Substitutions in a minibinder designed against an MmcQ/YjbR family DNA-binding protein

The target, a MmcQ/YjbR family protein from Maricaulaceae, has the sequence MSVLNGWPELRAFALALDLPKVEDSVSWGNPGLKAHGKLWTWWAPQEYADAPVFKVAAEEREFLLEAAPDAFFITDHHRPYGLILMRPEAFDPDWARSNLFRVWRQQAPRRFLKDWDEQNADRLKEFGYDNTP

The starting binder, 81 residues long, has the sequence MKLTKEEKKEIRKTVRTARRLVMRMRFSRFLRKKGKRKKALRIMVKIFARKVIRKLKHLKSKRKEIEKYLKELFKKWLKKD

Predicted starting complex, target first:
Amino acid sequence: MSVLNGWPELRAFALALDLPKVEDSVSWGNPGLKAHGKLWTWWAPQEYADAPVFKVAAEEREFLLEAAPDAFFITDHHRPYGLILMRPEAFDPDWARSNLFRVWRQQAPRRFLKDWDEQNADRLKEFGYDNTP
Amino acid sequence: MKLTKEEKKEIRKTVRTARRLVMRMRFSRFLRKKGKRKKALRIMVKIFARKVIRKLKHLKSKRKEIEKYLKELFKKWLKKD
């Protein structure tokens, strides 16, 4: 899946992660998904980018923009927030899966995560959360 | 001018977010190419050494040691699993 052909394909990708507490959303005309009641990922409209948007930490954004500018970019509209965009024609599903899982966890209540982790240890390992330094 | 055991512990706590970035990039196709891995490690060391110096100012004089330690740490994490 190295090319995303619009919001429907991003939506299908994110839903295929099979994570609870995910639901459709429309905010200011932008189709997206919420995780735990907060925006999770969405499609920026053609006026700005026509591309998928992801939440990201500041150090990771700086890294991705420098290390992989062919796949990742930012607009002035998105720059003030903790966001990054990925070029649809250079979609990286491994990065997206890992990042979506991280954000889904960050948005979850701590009590929910405690219960989920106890029942889903194999999924934590699958996403790389079981590795130690 | 070596880093002590306690200084290494402080550095690891400061760059905890880098561990997750390395783990997410391990399977990324842009990191699987040999040339991109070397560049990616250099960029990560630059970014997180800056963070370490900003957060742990008492280690400012040990920048070269910090960069060397971060490089070995990130390489270790990248190769795990």

The site includes a helical stretch of the target where acidic E59, E60, E62 and E66 surround hydrophobic F63, L64 and A67, and a neighboring region bearing D92, D94, W95, S98, N99 and R102. The binder meets it with its first two helices and the loop between them. All structures and binding outcomes here are computed, not measured. Substitutions are always in the binder, and each mutant is built on and compared with the current lead, initially the starting design.

The first mutant combines T to N at position 17 with I to R at position 47, and is predicted to bind worse. In helix 2, I47 lies against the target's E59, E62 and F63. Arginine leaves E59 and pairs with E66, while the binder's K46 and R50 lose their salt bridges to E66 and E62, suggesting that the added charge displaces existing pairs. N17, in helix 1, only grazes the target.

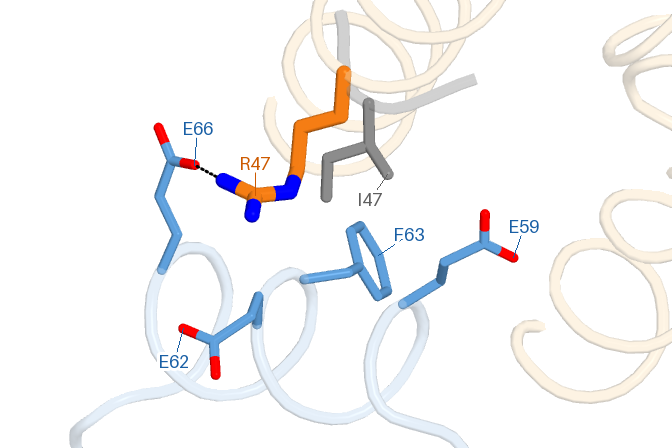
I to R at position 47 beside target E59, E62, F63 and E66, with the old side chain gray, the new one orange and target residues blue. Dashes in these pictures mark polar contacts in a single prediction; a bond that most other predictions lack is treated as absent in the text.

With M to I at position 44 and K to H at position 51, both in helix 2, computed binding goes down. Isoleucine still touches the target's F63. Histidine, shorter than lysine and mostly uncharged, gives up the salt bridge to target E59, which may explain the decline.

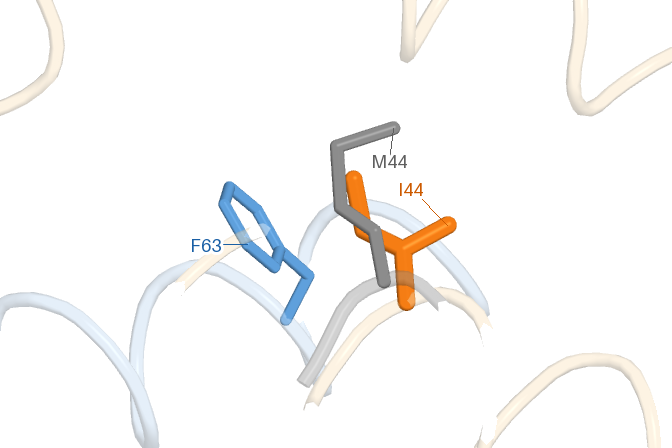
M to I at position 44, with target F63.

Changing M to E at position 25 and K to L at position 46 is disfavored by the calculation. The binder shifts, and position 25 in helix 1 moves from the target's F63 to G128. Leucine cannot replace the lysine's salt bridge to target E66, and loop contacts with target D92 and D94 also disappear. Glutamate is probably a poor fit for an aromatic patch ringed by acids.

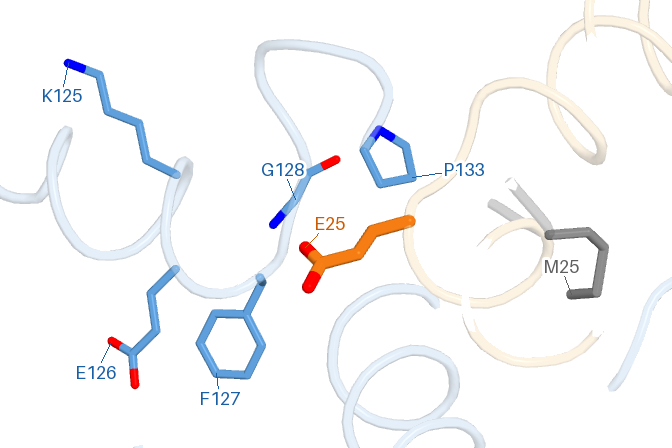
M to E at position 25, with the old binder laid onto the new pose, near target F127 and G128.

A mutant carrying I to H at position 47 and W to I at position 77 is predicted to bind far worse. H47 hydrogen-bonds to the target's E62 but leaves F63, and the salt bridges from binder K46 and R50 are lost. Position 77, in helix 3, has no steady target contact with either residue, although an effect on the fold is possible.

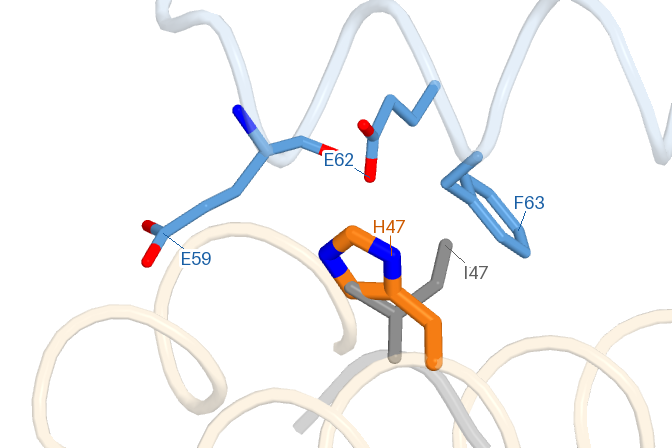
I to H at position 47, with target E59, E62 and F63.

Together, M to L at position 25, M to Q at position 44 and I to A at position 47 sharply reduce predicted binding. All three original side chains rest on the target's F63, and the mutant cannot be placed reliably. Thinning this hydrophobic cluster and making it more polar is a plausible cause, but the individual effects cannot be separated.

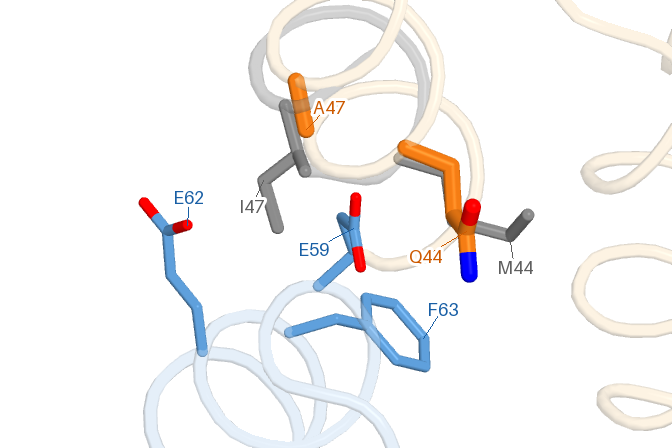
I to A at position 47 and M to Q at position 44, with target E59, E62 and F63.

Predicted binding is essentially unchanged by R to L at position 29 with F to Q at position 48. In the loop, R29 only brushes the target, whereas leucine lies against M1, D92 and P93 and makes a backbone hydrogen bond to D92. In helix 2, Q48 trades packing on target E59 for a hydrogen bond. The additions bring no net advantage, and the current lead stays.

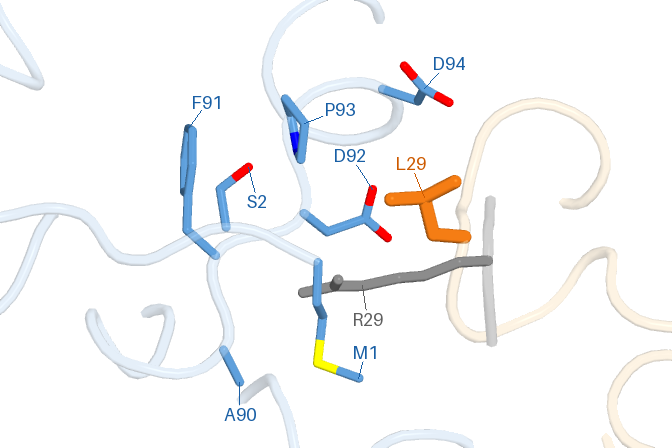
R to L at position 29, with target M1, D92 and P93.

Computed binding falls steeply with I to Y at position 43, W to H at position 77 and K to L at position 80. In helix 2, tyrosine touches the same target residues as isoleucine, F63, E66 and A67, but binder K46 loses its bridge to E66. Positions 77 and 80 make no steady target contact. The contacts do not account for so large a drop.

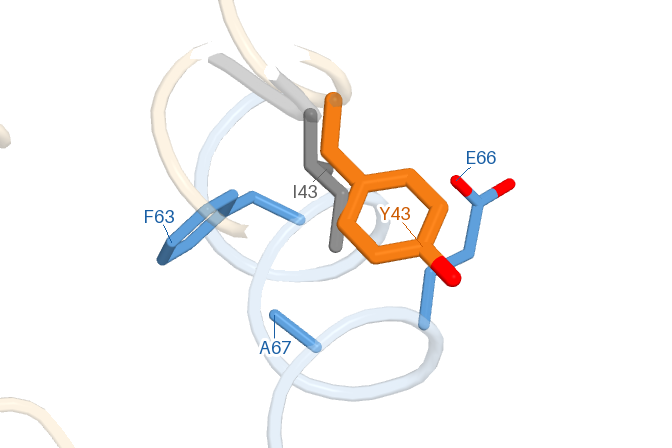
I to Y at position 43, with target F63, E66 and A67.

Pairing L to S at position 21 with R to L at position 29 lowers predicted binding. In helix 1, L21 covers the target's E60 and F63, while the smaller serine scarcely reaches E60. L29 again contacts target D92. Since it was tolerated in another combination, lost packing at position 21 is the likelier cause in this pose.

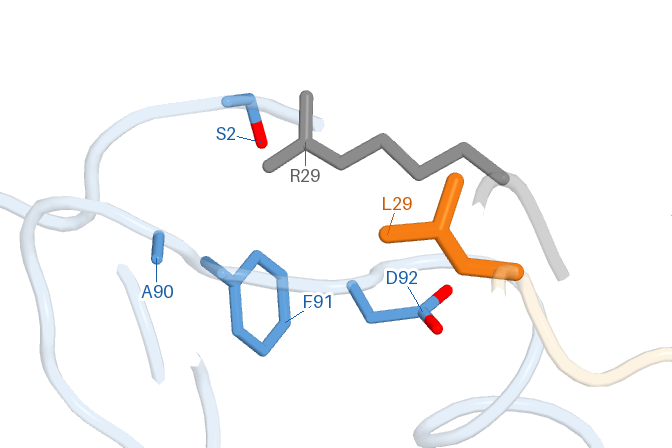
R to L at position 29, with target S2 and D92.

The calculation is indifferent to T to V at position 17 with R to K at position 20, both in helix 1. Position 17 stays clear of the target, and lysine drops the arginine's contact with target Y129. That contact appears to matter little, and the starting design remains the current lead.

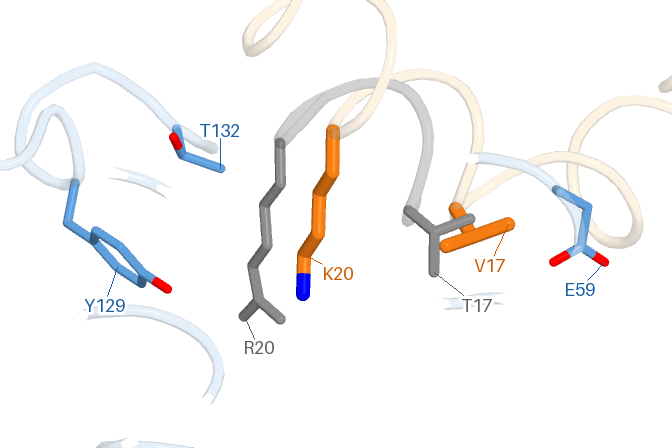
R to K at position 20 and T to V at position 17, with target E59 and Y129.

The next mutant carries R to F at position 24, L to R at position 31 and M to L at position 44, and is predicted to bind better. R24, in helix 1, pairs with the target's E60 but sits near the like charge of R102. Phenylalanine instead settles against target L64, D92 and W95, a largely hydrophobic setting suited to an aromatic ring. The binder shifts, and its R20 takes over the E60 bridge and hydrogen-bonds to S98, though it too lies near R102. Bridges from binder R32 to D94 and K51 to E59 are lost. L44 stays on target F63, and loop position 31 remains free. F24 plausibly drives the gain but is not tested alone. This mutant becomes the current lead, with all three substitutions carried forward.

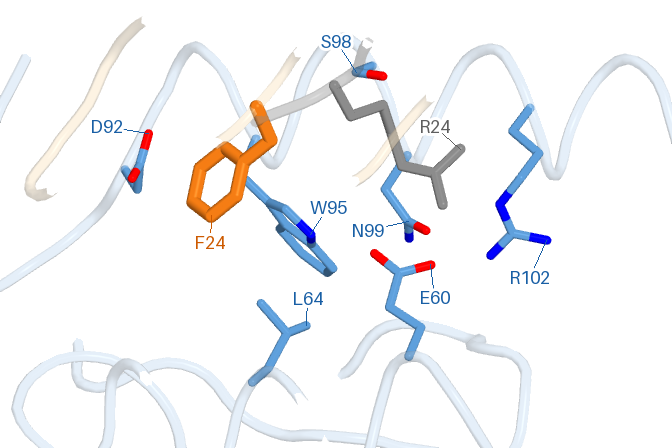
R to F at position 24, with target E60, L64, D92, W95 and R102.

Substituting R to Q at position 20 and F to M at position 30 reduces predicted binding. Glutamine hydrogen-bonds to the target's R102 but gives up the E60 bridge and the bonds to S98 and N99. Loop position 30 keeps its contact with target A67, while binder S28 loses its bond to D92. In the shifted pose, R20's network seems to outweigh its repulsion from R102.

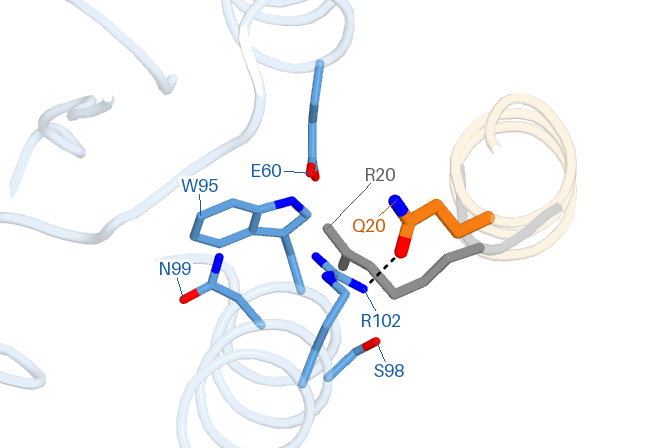
R to Q at position 20, with target E60, S98, N99 and R102.

The combination of R to E at position 20, R to I at position 50 and R to M at position 54 is strongly disfavored. E20 pairs with the target's R102 in place of the arginine's network. In helix 2, the bridges from R50 to target E62 and R54 to target E59 vanish, although K51 regains E59. Removing so much positive charge probably suits this acidic surface poorly.

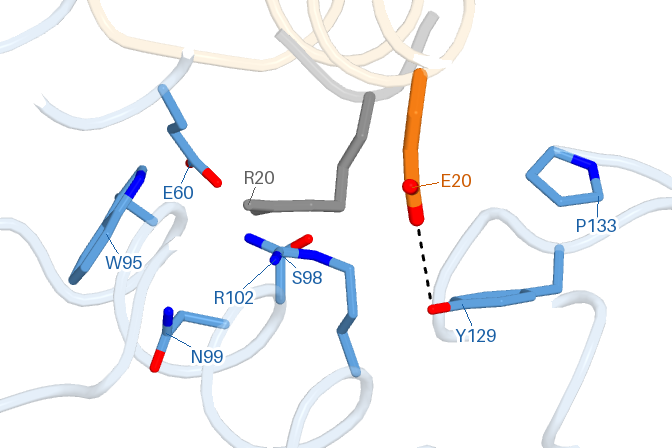
R to E at position 20, with target E60, S98, N99 and R102.

Computed binding also goes down with K to A at position 46 and R to L at position 54. Neither new side chain holds a target contact, so the bridges to E66 and E59 are lost. Binder K51 picks up E59, apparently without making up the difference.

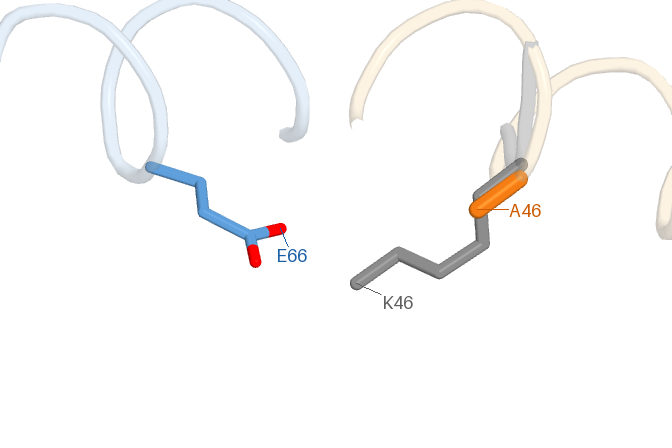
K to A at position 46, with target E66.

With R to L at position 20, I to W at position 47 and K to H at position 51, predicted binding is greatly reduced. No dependable binding position emerges, so the new contacts are unknown. The mutant removes positive charges near the target's E60 and E59 and adds bulk beside F63, any of which could contribute.

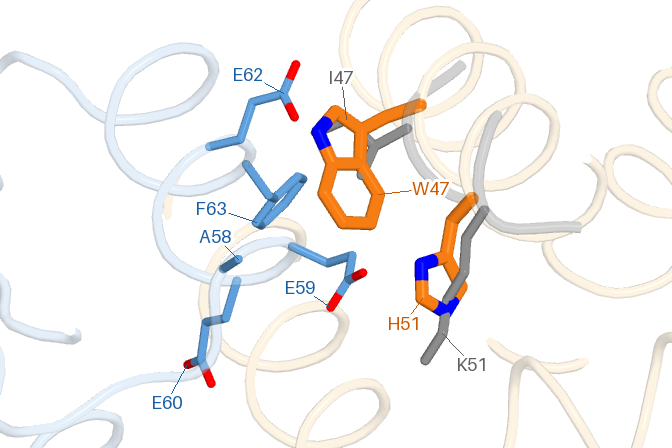
I to W at position 47 and K to H at position 51, laid onto the earlier design's pose, with target E59, E62 and F63.

Introducing F to Y at position 24 and K to R at position 51 leaves computed binding about level. Tyrosine preserves the ring's packing and hydrogen-bonds to the target's D92, while binder S28 loses its bond to that residue. R51 bridges to target E59. These conservative substitutions appear tolerated, but are not carried forward.

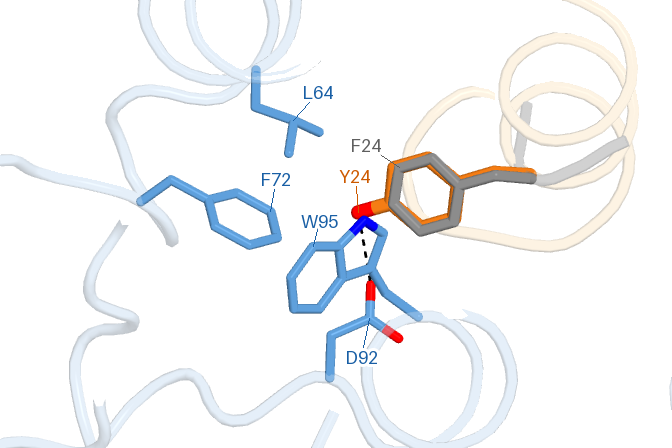
F to Y at position 24, with target L64, D92 and W95.

With L to S at position 21 and K to R at position 46, predicted binding is improved. Serine leaves the target's E60 but still touches F63, and arginine keeps the bridge to E66. Binder R20 now packs against E60, and R19 reaches target D130. S21 was part of a disfavored mutant before the binder shifted, so its effect may depend on the pose, perhaps by making room for R20. R46 could also be responsible. Both substitutions are kept.

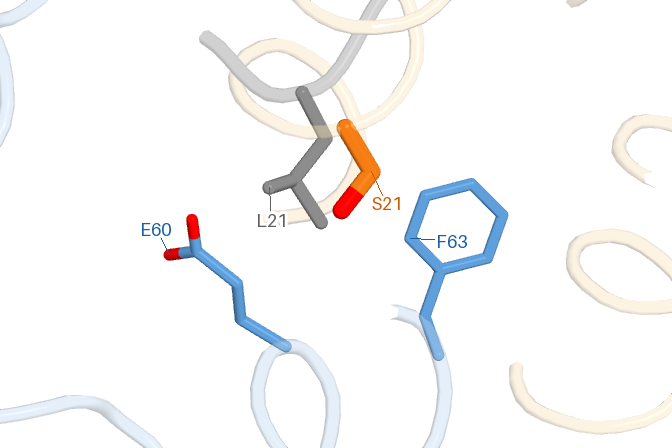
L to S at position 21, with target E60 and F63.

This mutant is the best design overall, with S21, F24, R31, L44 and R46. It has a confidently modelled interface and is predicted to bind far better than the start.

Its sequence is MKLTKEEKKEIRKTVRTARRSVMFMRFSRFRRKKGKRKKALRILVRIFARKVIRKLKHLKSKRKEIEKYLKELFKKWLKKD

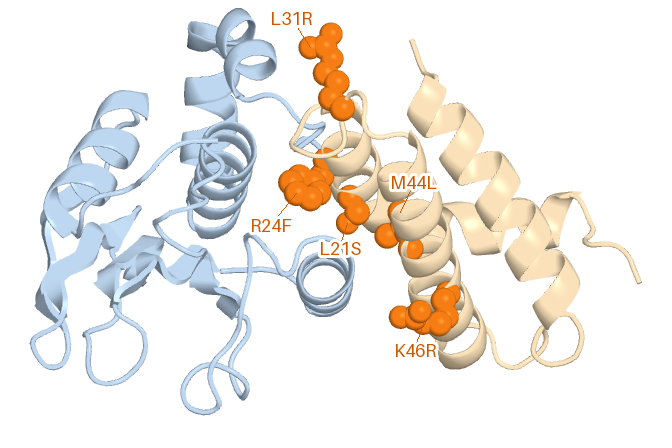
The final complex, with the target pale blue, the binder pale orange and side chains that differ from the start as orange spheres.

The predictions favor a hydrophobic center bordered by positive charge. Binder M25, A40, I43, L44 and I47 cover the target's F63, and an aromatic residue at position 24 fits against L64 and W95, with phenylalanine also reaching A68, F72 and Y129 in the final model. In this pose, position 20 suits arginine, which engages target E60, S98 and N99, and serine is accommodated beside it at position 21. Long basic side chains at positions 46, 50, 51 and 54 match the target's E66, E62 and E59, while binder R19 and R29 reach further aspartates.

The calculation disfavors mutants that strip charge from helix 2, put neutral or acidic residues at position 20, or bring polar or bulky side chains into the cluster on F63. Every replacement of I47 belongs to a mutant predicted to bind worse. Because substitutions always come in combination, these preferences remain inferences.